# Mutating a nanobody against a fungal ABM domain-containing protein

The site on this fungal ABM domain-containing protein mixes greasy side chains with charged and polar ones, across helices, strands and loops. A binder has to cover the hydrophobic surface while finding partners for any polar groups it cuts off from water. All structures and outcomes here are computed predictions, untested by experiment.

The target: MVYTIVVHLYAKDSPTDIEKLKNKLVEASQVYSKDRETIGWHVMQDHQDPRAFTIVERYERESSQKYHLENPYWKTFDPYVMPLLEKPMDLRRFNELDTSITASKDHRHEASHPDPSVSHMYDGAT

The starting nanobody: QLQLVESGGGLVQPGGSLRLSCEASGFTFDDWLMYWYRQAPGKQRELVAFITSDGIIYYADSVKGRFTISRDNAKNTVYLQMNSLRPEDTAIYYCAKKAPGGLSGDVYWGKGTPVTVSS

The predicted pose of the binder on its target:
Amino acid sequence: MVYTIVVHLYAKDSPTDIEKLKNKLVEASQVYSKDRETIGWHVMQDHQDPRAFTIVERYERESSQKYHLENPYWKTFDPYVMPLLEKPMDLRRFNELDTSITASKDHRHEASHPDPSVSHMYDGAT
Amino acid sequence: QLQLVESGGGLVQPGGSLRLSCEASGFTFDDWLMYWYRQAPGKQRELVAFITSDGIIYYADSVKGRFTISRDNAKNTVYLQMNSLRPEDTAIYYCAKKAPGGLSGDVYWGKGTPVTVSS
């Protein structure tokens, strides 16, 4: 079962601190995405509030987080990021629900083209 | 069982000094980051200082030059020496410990020790 962690960060109200946090998160994504059994380590800035950031960490299973926690990069990352925050981070842990569509149930997929049936999904009866 | 116990808080006049201590127990690994946070009434917790196991130290601008963080690894204890105290330093002071492994590592909080700076 995919193990997902969502972290919310709120930067201090300083353009310099916001930019430092943004750049450091991008670097961290490039480093942590390579960890063994890490599906993704995604970083996002809120669409309207430039101080708000979210990290979504996806691991193959709960035990897979071990490889992320063993990466020594945290020794520079954590001390750099913690001073940039206005308040403590908000961290939540999830078992990711399986939403995959398996090929054994549907053999219509072959091309990388847009699916024509999607264009009518929202047109209703017409 | 991990426990963090703060001590050394109290009432002090402006310009005075206090020394806070945070003793950790149930902690079995050497590579850890120790924090002091404070929370004034009606405000969010704010980072005051931290010290890493390899000696990196940070101070918030509001306390730099007045507060000193130190650690005694043999006693599993972190100290915060607070000098030249001001009324705006009034808060509940929390010791915290972060497990190794980046932002997704667990953070453990003490119960806090109150500090009041008033005449």

Numbering is sequential along each chain and follows no antibody scheme. Each variant is made from the incumbent, the best design so far, and compared with it.

1. L103F and V107G alter CDR3, where Leu103 sits against target Leu9, Phe77 and Met89, and Val107 grazes Met89. The predicted call is that binding is sharply down. No reliable pose emerges. Phenylalanine may be too bulky for the leucine's niche, though the added glycine could also loosen the loop.

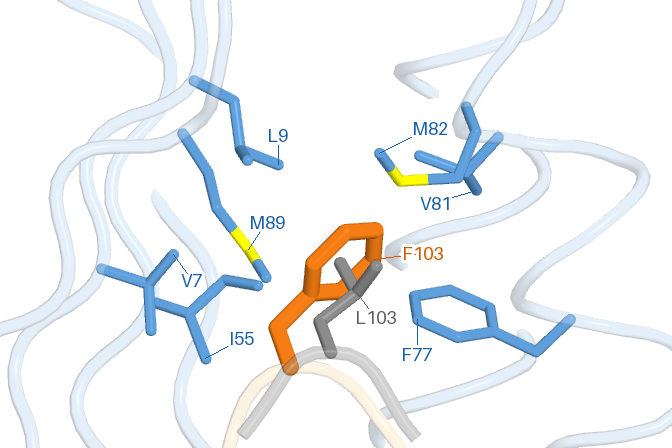
L103F among target Leu9, Phe77, Val81 and Met89, with the old side chain gray, the new one orange and target residues blue. Dashes in these pictures mark polar contacts in a single prediction; the discussion ignores those that don't recur across predictions.

2. G101L and G102D replace CDR3 glycines that brush the target around Trp74. With these in place, the nanobody is predicted to bind more loosely. Neither new side chain finds much to hold, and binder Leu103 leaves target Leu9, Phe77 and Asp78 for Lys66. The pair probably reshapes the loop and unseats that leucine.

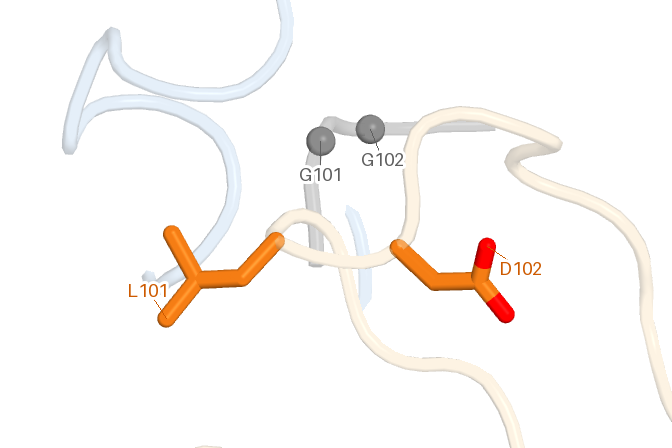
G101L and G102D, with the old binder superimposed on the new pose.

3. D31R changes a CDR1 aspartate paired with target Lys75, and F50Q a CDR2 ring lying on target Pro79 and Pro83. In this mutant, predicted binding is about preserved, so the starting design stays. The salt bridge goes, but Gln50 covers both prolines and hydrogen-bonds to the Pro79 backbone, which may compensate.

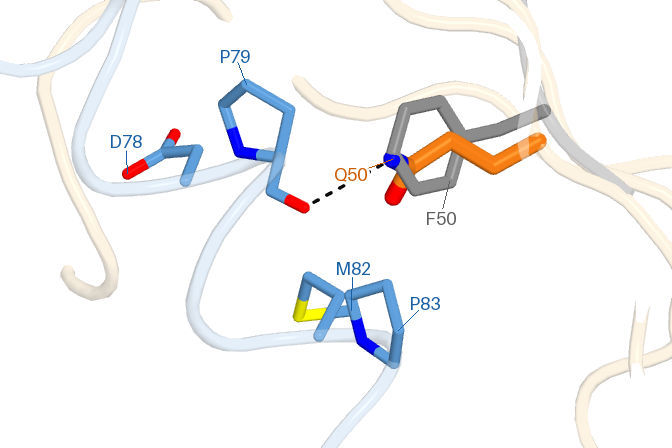
F50Q beside target Asp78, Pro79, Met82 and Pro83.

4. Y58M removes a CDR2 ring from target Pro83, while G101M replaces the glycine near target His68, Leu69 and Trp74. The variant's modelled grip is far looser than before. It has no dependable pose, so contacts cannot tell us which methionine is responsible.

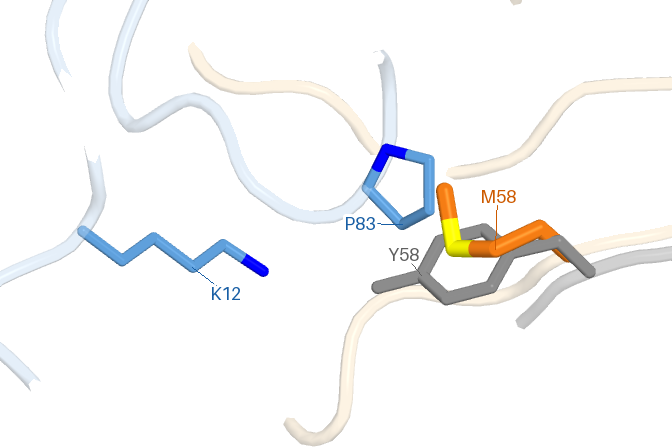
Y58M with target Lys12 and Pro83.

5. F50L and G101N change the ring on target Pro79 and Pro83 and the glycine near target His68. With both applied, binding is expected to be roughly maintained, and neither is kept. Leu50 still covers the prolines, while Asn101 meets target Leu69 and makes a backbone hydrogen bond to His68. Binder position 50 apparently need not be aromatic.

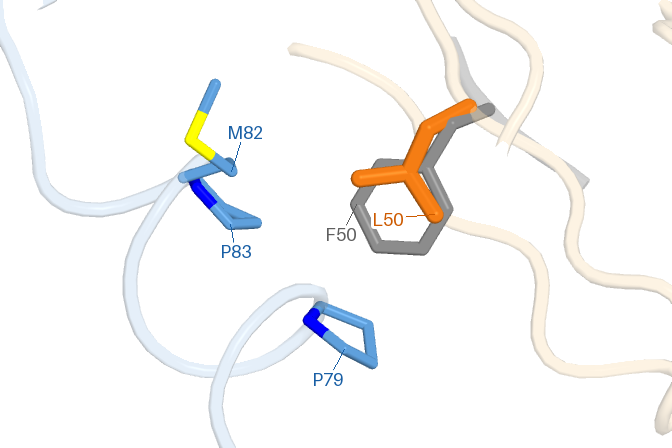
F50L against target Pro79, Met82 and Pro83.

6. G105A and V107T affect CDR3 residues that skim target Met89, with Gly105 also near target Leu69. The computed verdict is improved binding, and this becomes the incumbent. Ala105 only grazes target Leu69 and Arg93, Thr107 has no lasting contact, and binder Lys98 loses its salt bridge to target Asp78. The contacts do not explain the gain; a better-organized loop is one possibility.

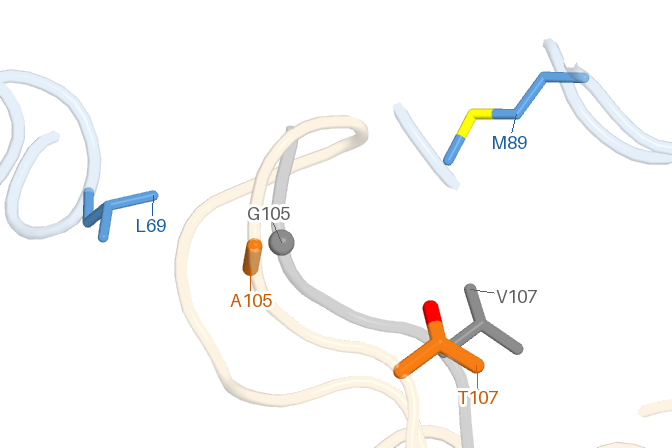
G105A and V107T near target Leu69 and Met89.

7. P100L, G101S, S104D and A105G rework CDR3. Pro100 rests on target Trp74, Gly101 and Ala105 touch lightly, and Ser104 hydrogen-bonds to target Glu57, Gln65 and Arg93. The prediction is that binding is down. Asp104 bonds to target His68 and Arg93 but puts its carboxylate beside Glu57, and Leu100 scarcely reaches Trp74. Repulsion and lost packing could both contribute.

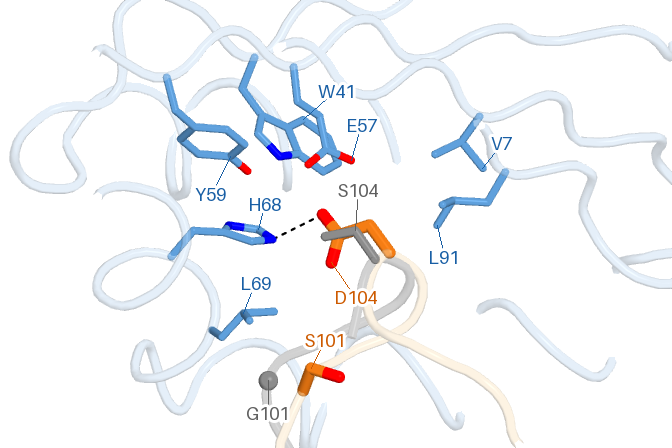
S104D and G101S with target Glu57, Tyr59, His68 and Leu69.

8. G102L enlarges a glycine close to target Trp74 and Asp78, and S104H the serine held by target Glu57 and Gln65. So mutated, the nanobody is expected to bind far more loosely. Yet Leu102 gains packing on target Val81, Met82 and Met89, and His104 hydrogen-bonds to target Glu57, Tyr59, Gln65 and His68. These contacts do not account for the loss, although fitting so much bulk may strain the loop.

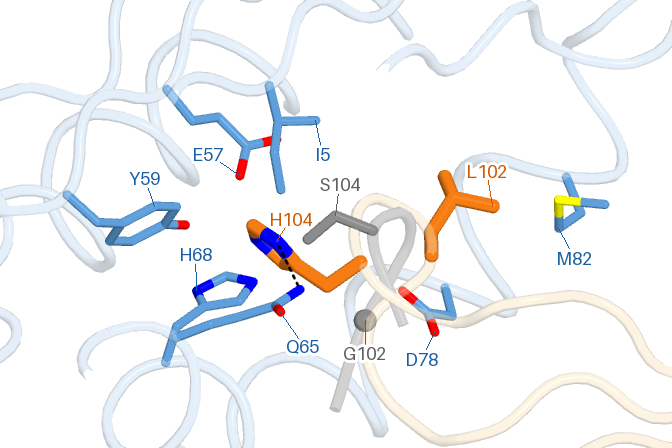
S104H and G102L among target Glu57, Tyr59, Gln65, His68, Asp78 and Met82.

9. F50L and Y58L replace the CDR2 rings on target Pro83; in this incumbent, Phe50 also meets target Pro79 and Met82, and Tyr58 hydrogen-bonds to target Lys12. The mutant's predicted binding is greatly diminished. Leu50 keeps only Pro79, and Leu58 reaches both prolines but loses Lys12. Since F50L is tolerated in variant 5, suspicion falls on Y58L, or on losing both rings together.

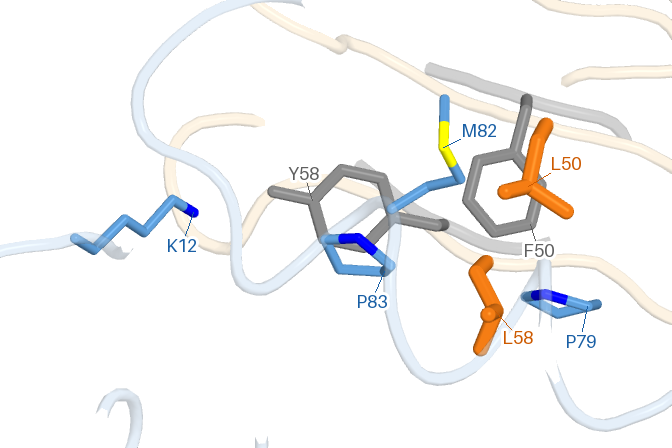
F50L and Y58L facing target Lys12, Pro79, Met82 and Pro83.

10. L103R and S104L reverse the polarity of the leucine on target Phe77 and Met89 and the serine on target Glu57 and Gln65. The computed grip is looser than before. The two positions effectively trade places: Arg103 pairs with Glu57, close to the like charge of target Arg93, while Leu104 moves to target Met82 and Met89. Each seems to seek its own chemistry at a cost to the loop's fit.

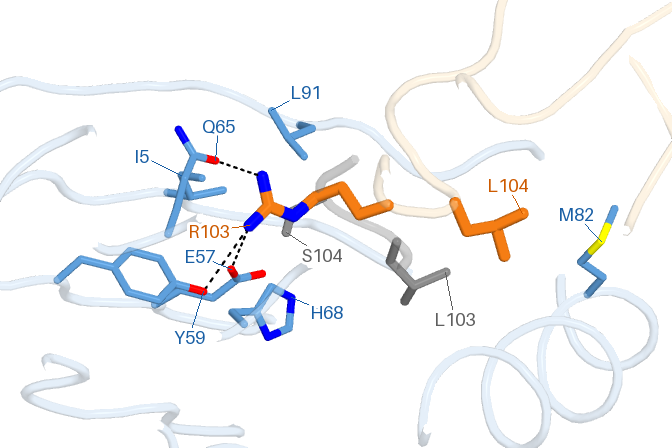
L103R and S104L with target Glu57, Gln65, Met82 and Leu91.

11. D31G, M34P, K98R and A105G involve little contact: Asp31 now just brushes target Lys75, Lys98 target Asp78 and Met89, and Ala105 target Leu69 and Arg93, while Met34 has no steady partner. With these applied, predicted binding is about maintained, and the incumbent stands. Arg98 lies against Met89, but binder Ser104 loses its packing on target Ile5 and a hydrogen bond to Gln65, so small effects may cancel.

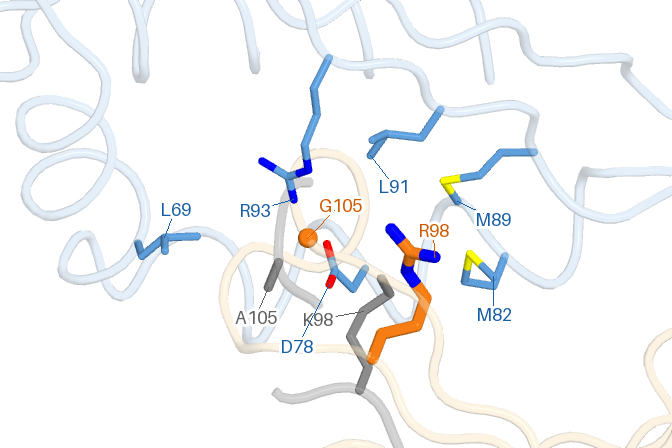
K98R and A105G near target Asp78, Met89, Leu91 and Arg93.

12. D31G, L33I and M34P in CDR1 come with G101V. Of the old residues, only Asp31 and Gly101 touch the target, lightly, around Lys75 and Trp74. The modelled verdict is improved binding, and all four are carried forward. Ile33 and Val101 both settle on Trp74, while binder Pro100 shifts to target Leu69. Nonpolar cover for the indole is a plausible cause, though no mutation is isolated.

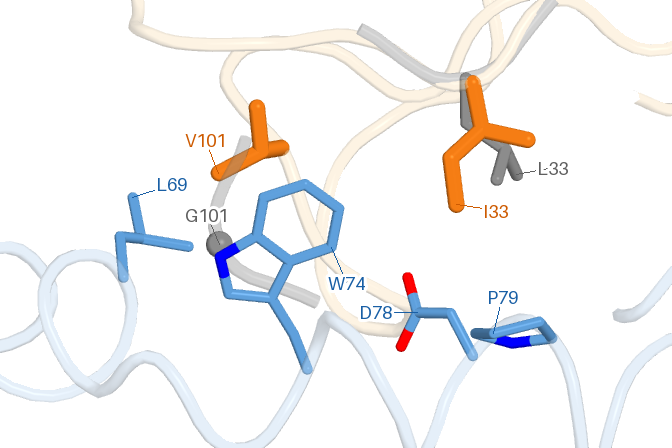
G101V and L33I around target Leu69, Trp74, Asp78 and Pro79.

13. Y58W changes the tyrosine on target Lys12 and Pro83, and D106Q neutralizes the CDR3 aspartate paired with target Arg93. The predicted call has binding down. Trp58 keeps Pro83 without bonding to Lys12, and Gln106 hardly engages Arg93. Either lost polar link could explain it.

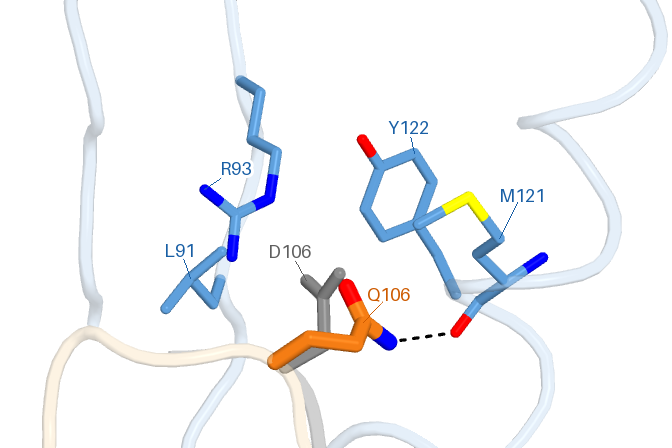
D106Q beside target Leu91, Arg93, Met121 and Tyr122.

14. T52I and Y58E alter CDR2, where Thr52 leans on target Pro79 and Tyr58 spans target Lys12 and Pro83. Once both are made, the nanobody is predicted to bind far more loosely. No trustworthy pose is available, but every variant replacing Tyr58 has fared worse, which suggests it matters even though it never changes alone.

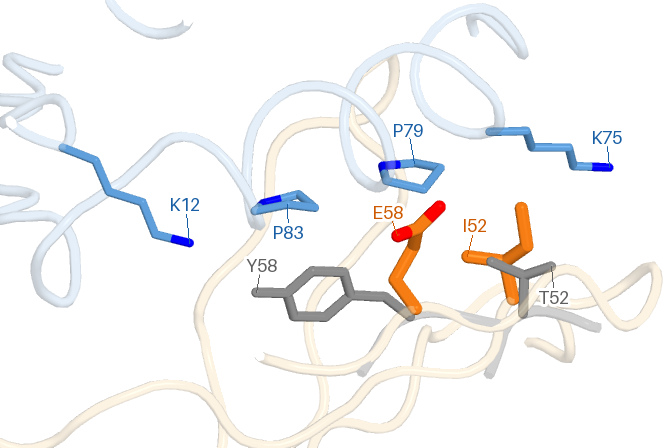
Y58E and T52I overlaid on the earlier design's pose, with target Lys12, Lys75, Pro79 and Pro83.

15. I56L and A99L change residues without steady contacts, V101G takes the valine off target Trp74, and D106P removes the partner of target Arg93. In this mutant, computed binding is diminished. Leu56 picks up target Pro79 and binder Pro100 returns to Trp74, but Pro106 cannot form the salt bridge. As in variant 13, that loss is a likely contributor, and proline may also distort the loop.

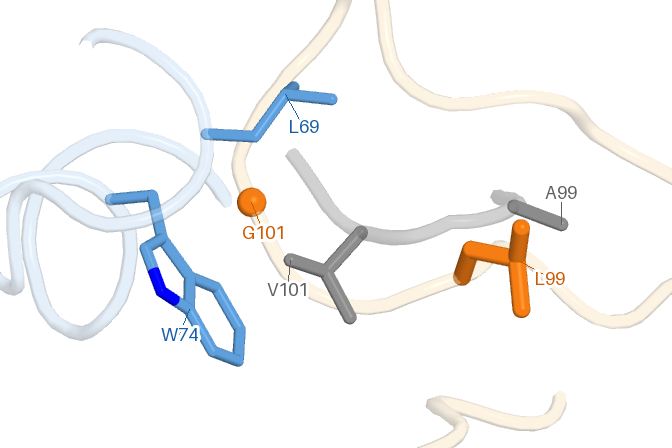
V101G and A99L near target Leu69 and Trp74.

16. W32Y changes a CDR1 tryptophan with no steady target contact, and V101G again removes the valine from target Trp74. The variant's predicted grip is tighter than before, making it the incumbent. Binder Tyr32 finds no steady partner either, but Pro100 regains target Trp74, Ile56 meets target Pro79, and Leu103 trades target Met82 for Leu9. Glycine may let CDR3 seat better, or the tyrosine may act indirectly; the two cannot be separated.

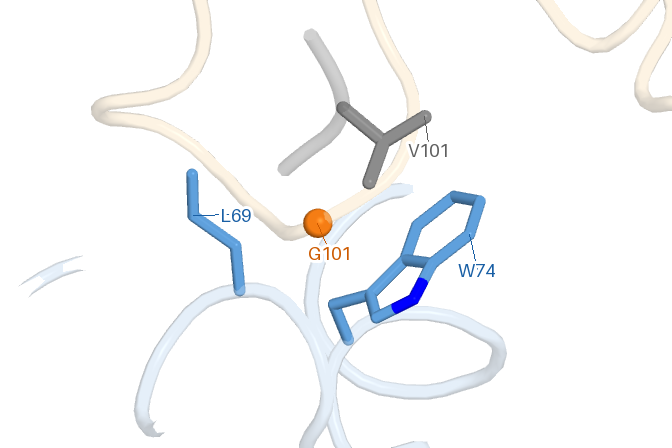
V101G beside target Leu69 and Trp74.

Variant 16 is the best overall, carrying D31G, W32Y, L33I, M34P, G105A and V107T. It is predicted to bind far better than the start, with a confidently modelled interface.

Its sequence: QLQLVESGGGLVQPGGSLRLSCEASGFTFDGYIPYWYRQAPGKQRELVAFITSDGIIYYADSVKGRFTISRDNAKNTVYLQMNSLRPEDTAIYYCAKKAPGGLSADTYWGKGTPVTVSS

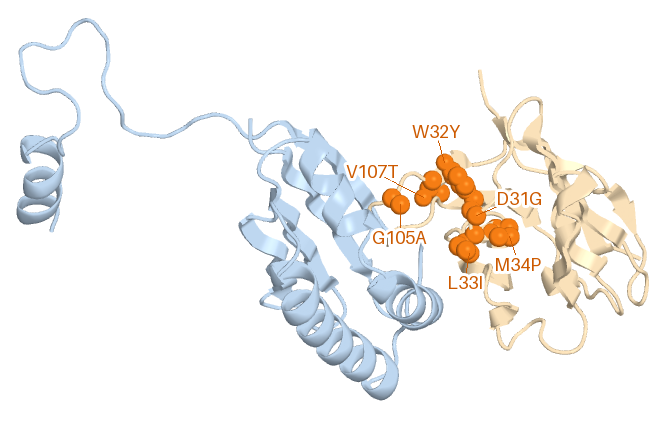
The final complex, with the target pale blue, the binder pale orange and side chains that differ from the start as orange spheres.

For this target, the predictions favor a CDR3 that matches each patch it crosses: leucine at 103 against target Leu9, Phe77 and Met89, a small neutral hydroxyl at 104 for target Glu57 and Gln65, and a carboxylate at 106 for target Arg93. They also favor nonpolar cover for target Trp74, supplied by binder Ile33 and Pro100, and a tyrosine at 58 that both lies on target Pro83 and bonds to Lys12. Binder Tyr35 and Leu47 on target Met82, and Tyr37, Arg45 and Trp109 on target Pro88, extend the interface but are never varied.

Binder position 50 appears to accept several side chains that cover the target prolines, and 101 tolerates glycine, asparagine or valine, depending on context. Judging from these combined mutations, the predictions argue against enlarging Gly102, putting bulk or charge at 104, putting a ring or charge at 103, and giving up Tyr58 or Asp106.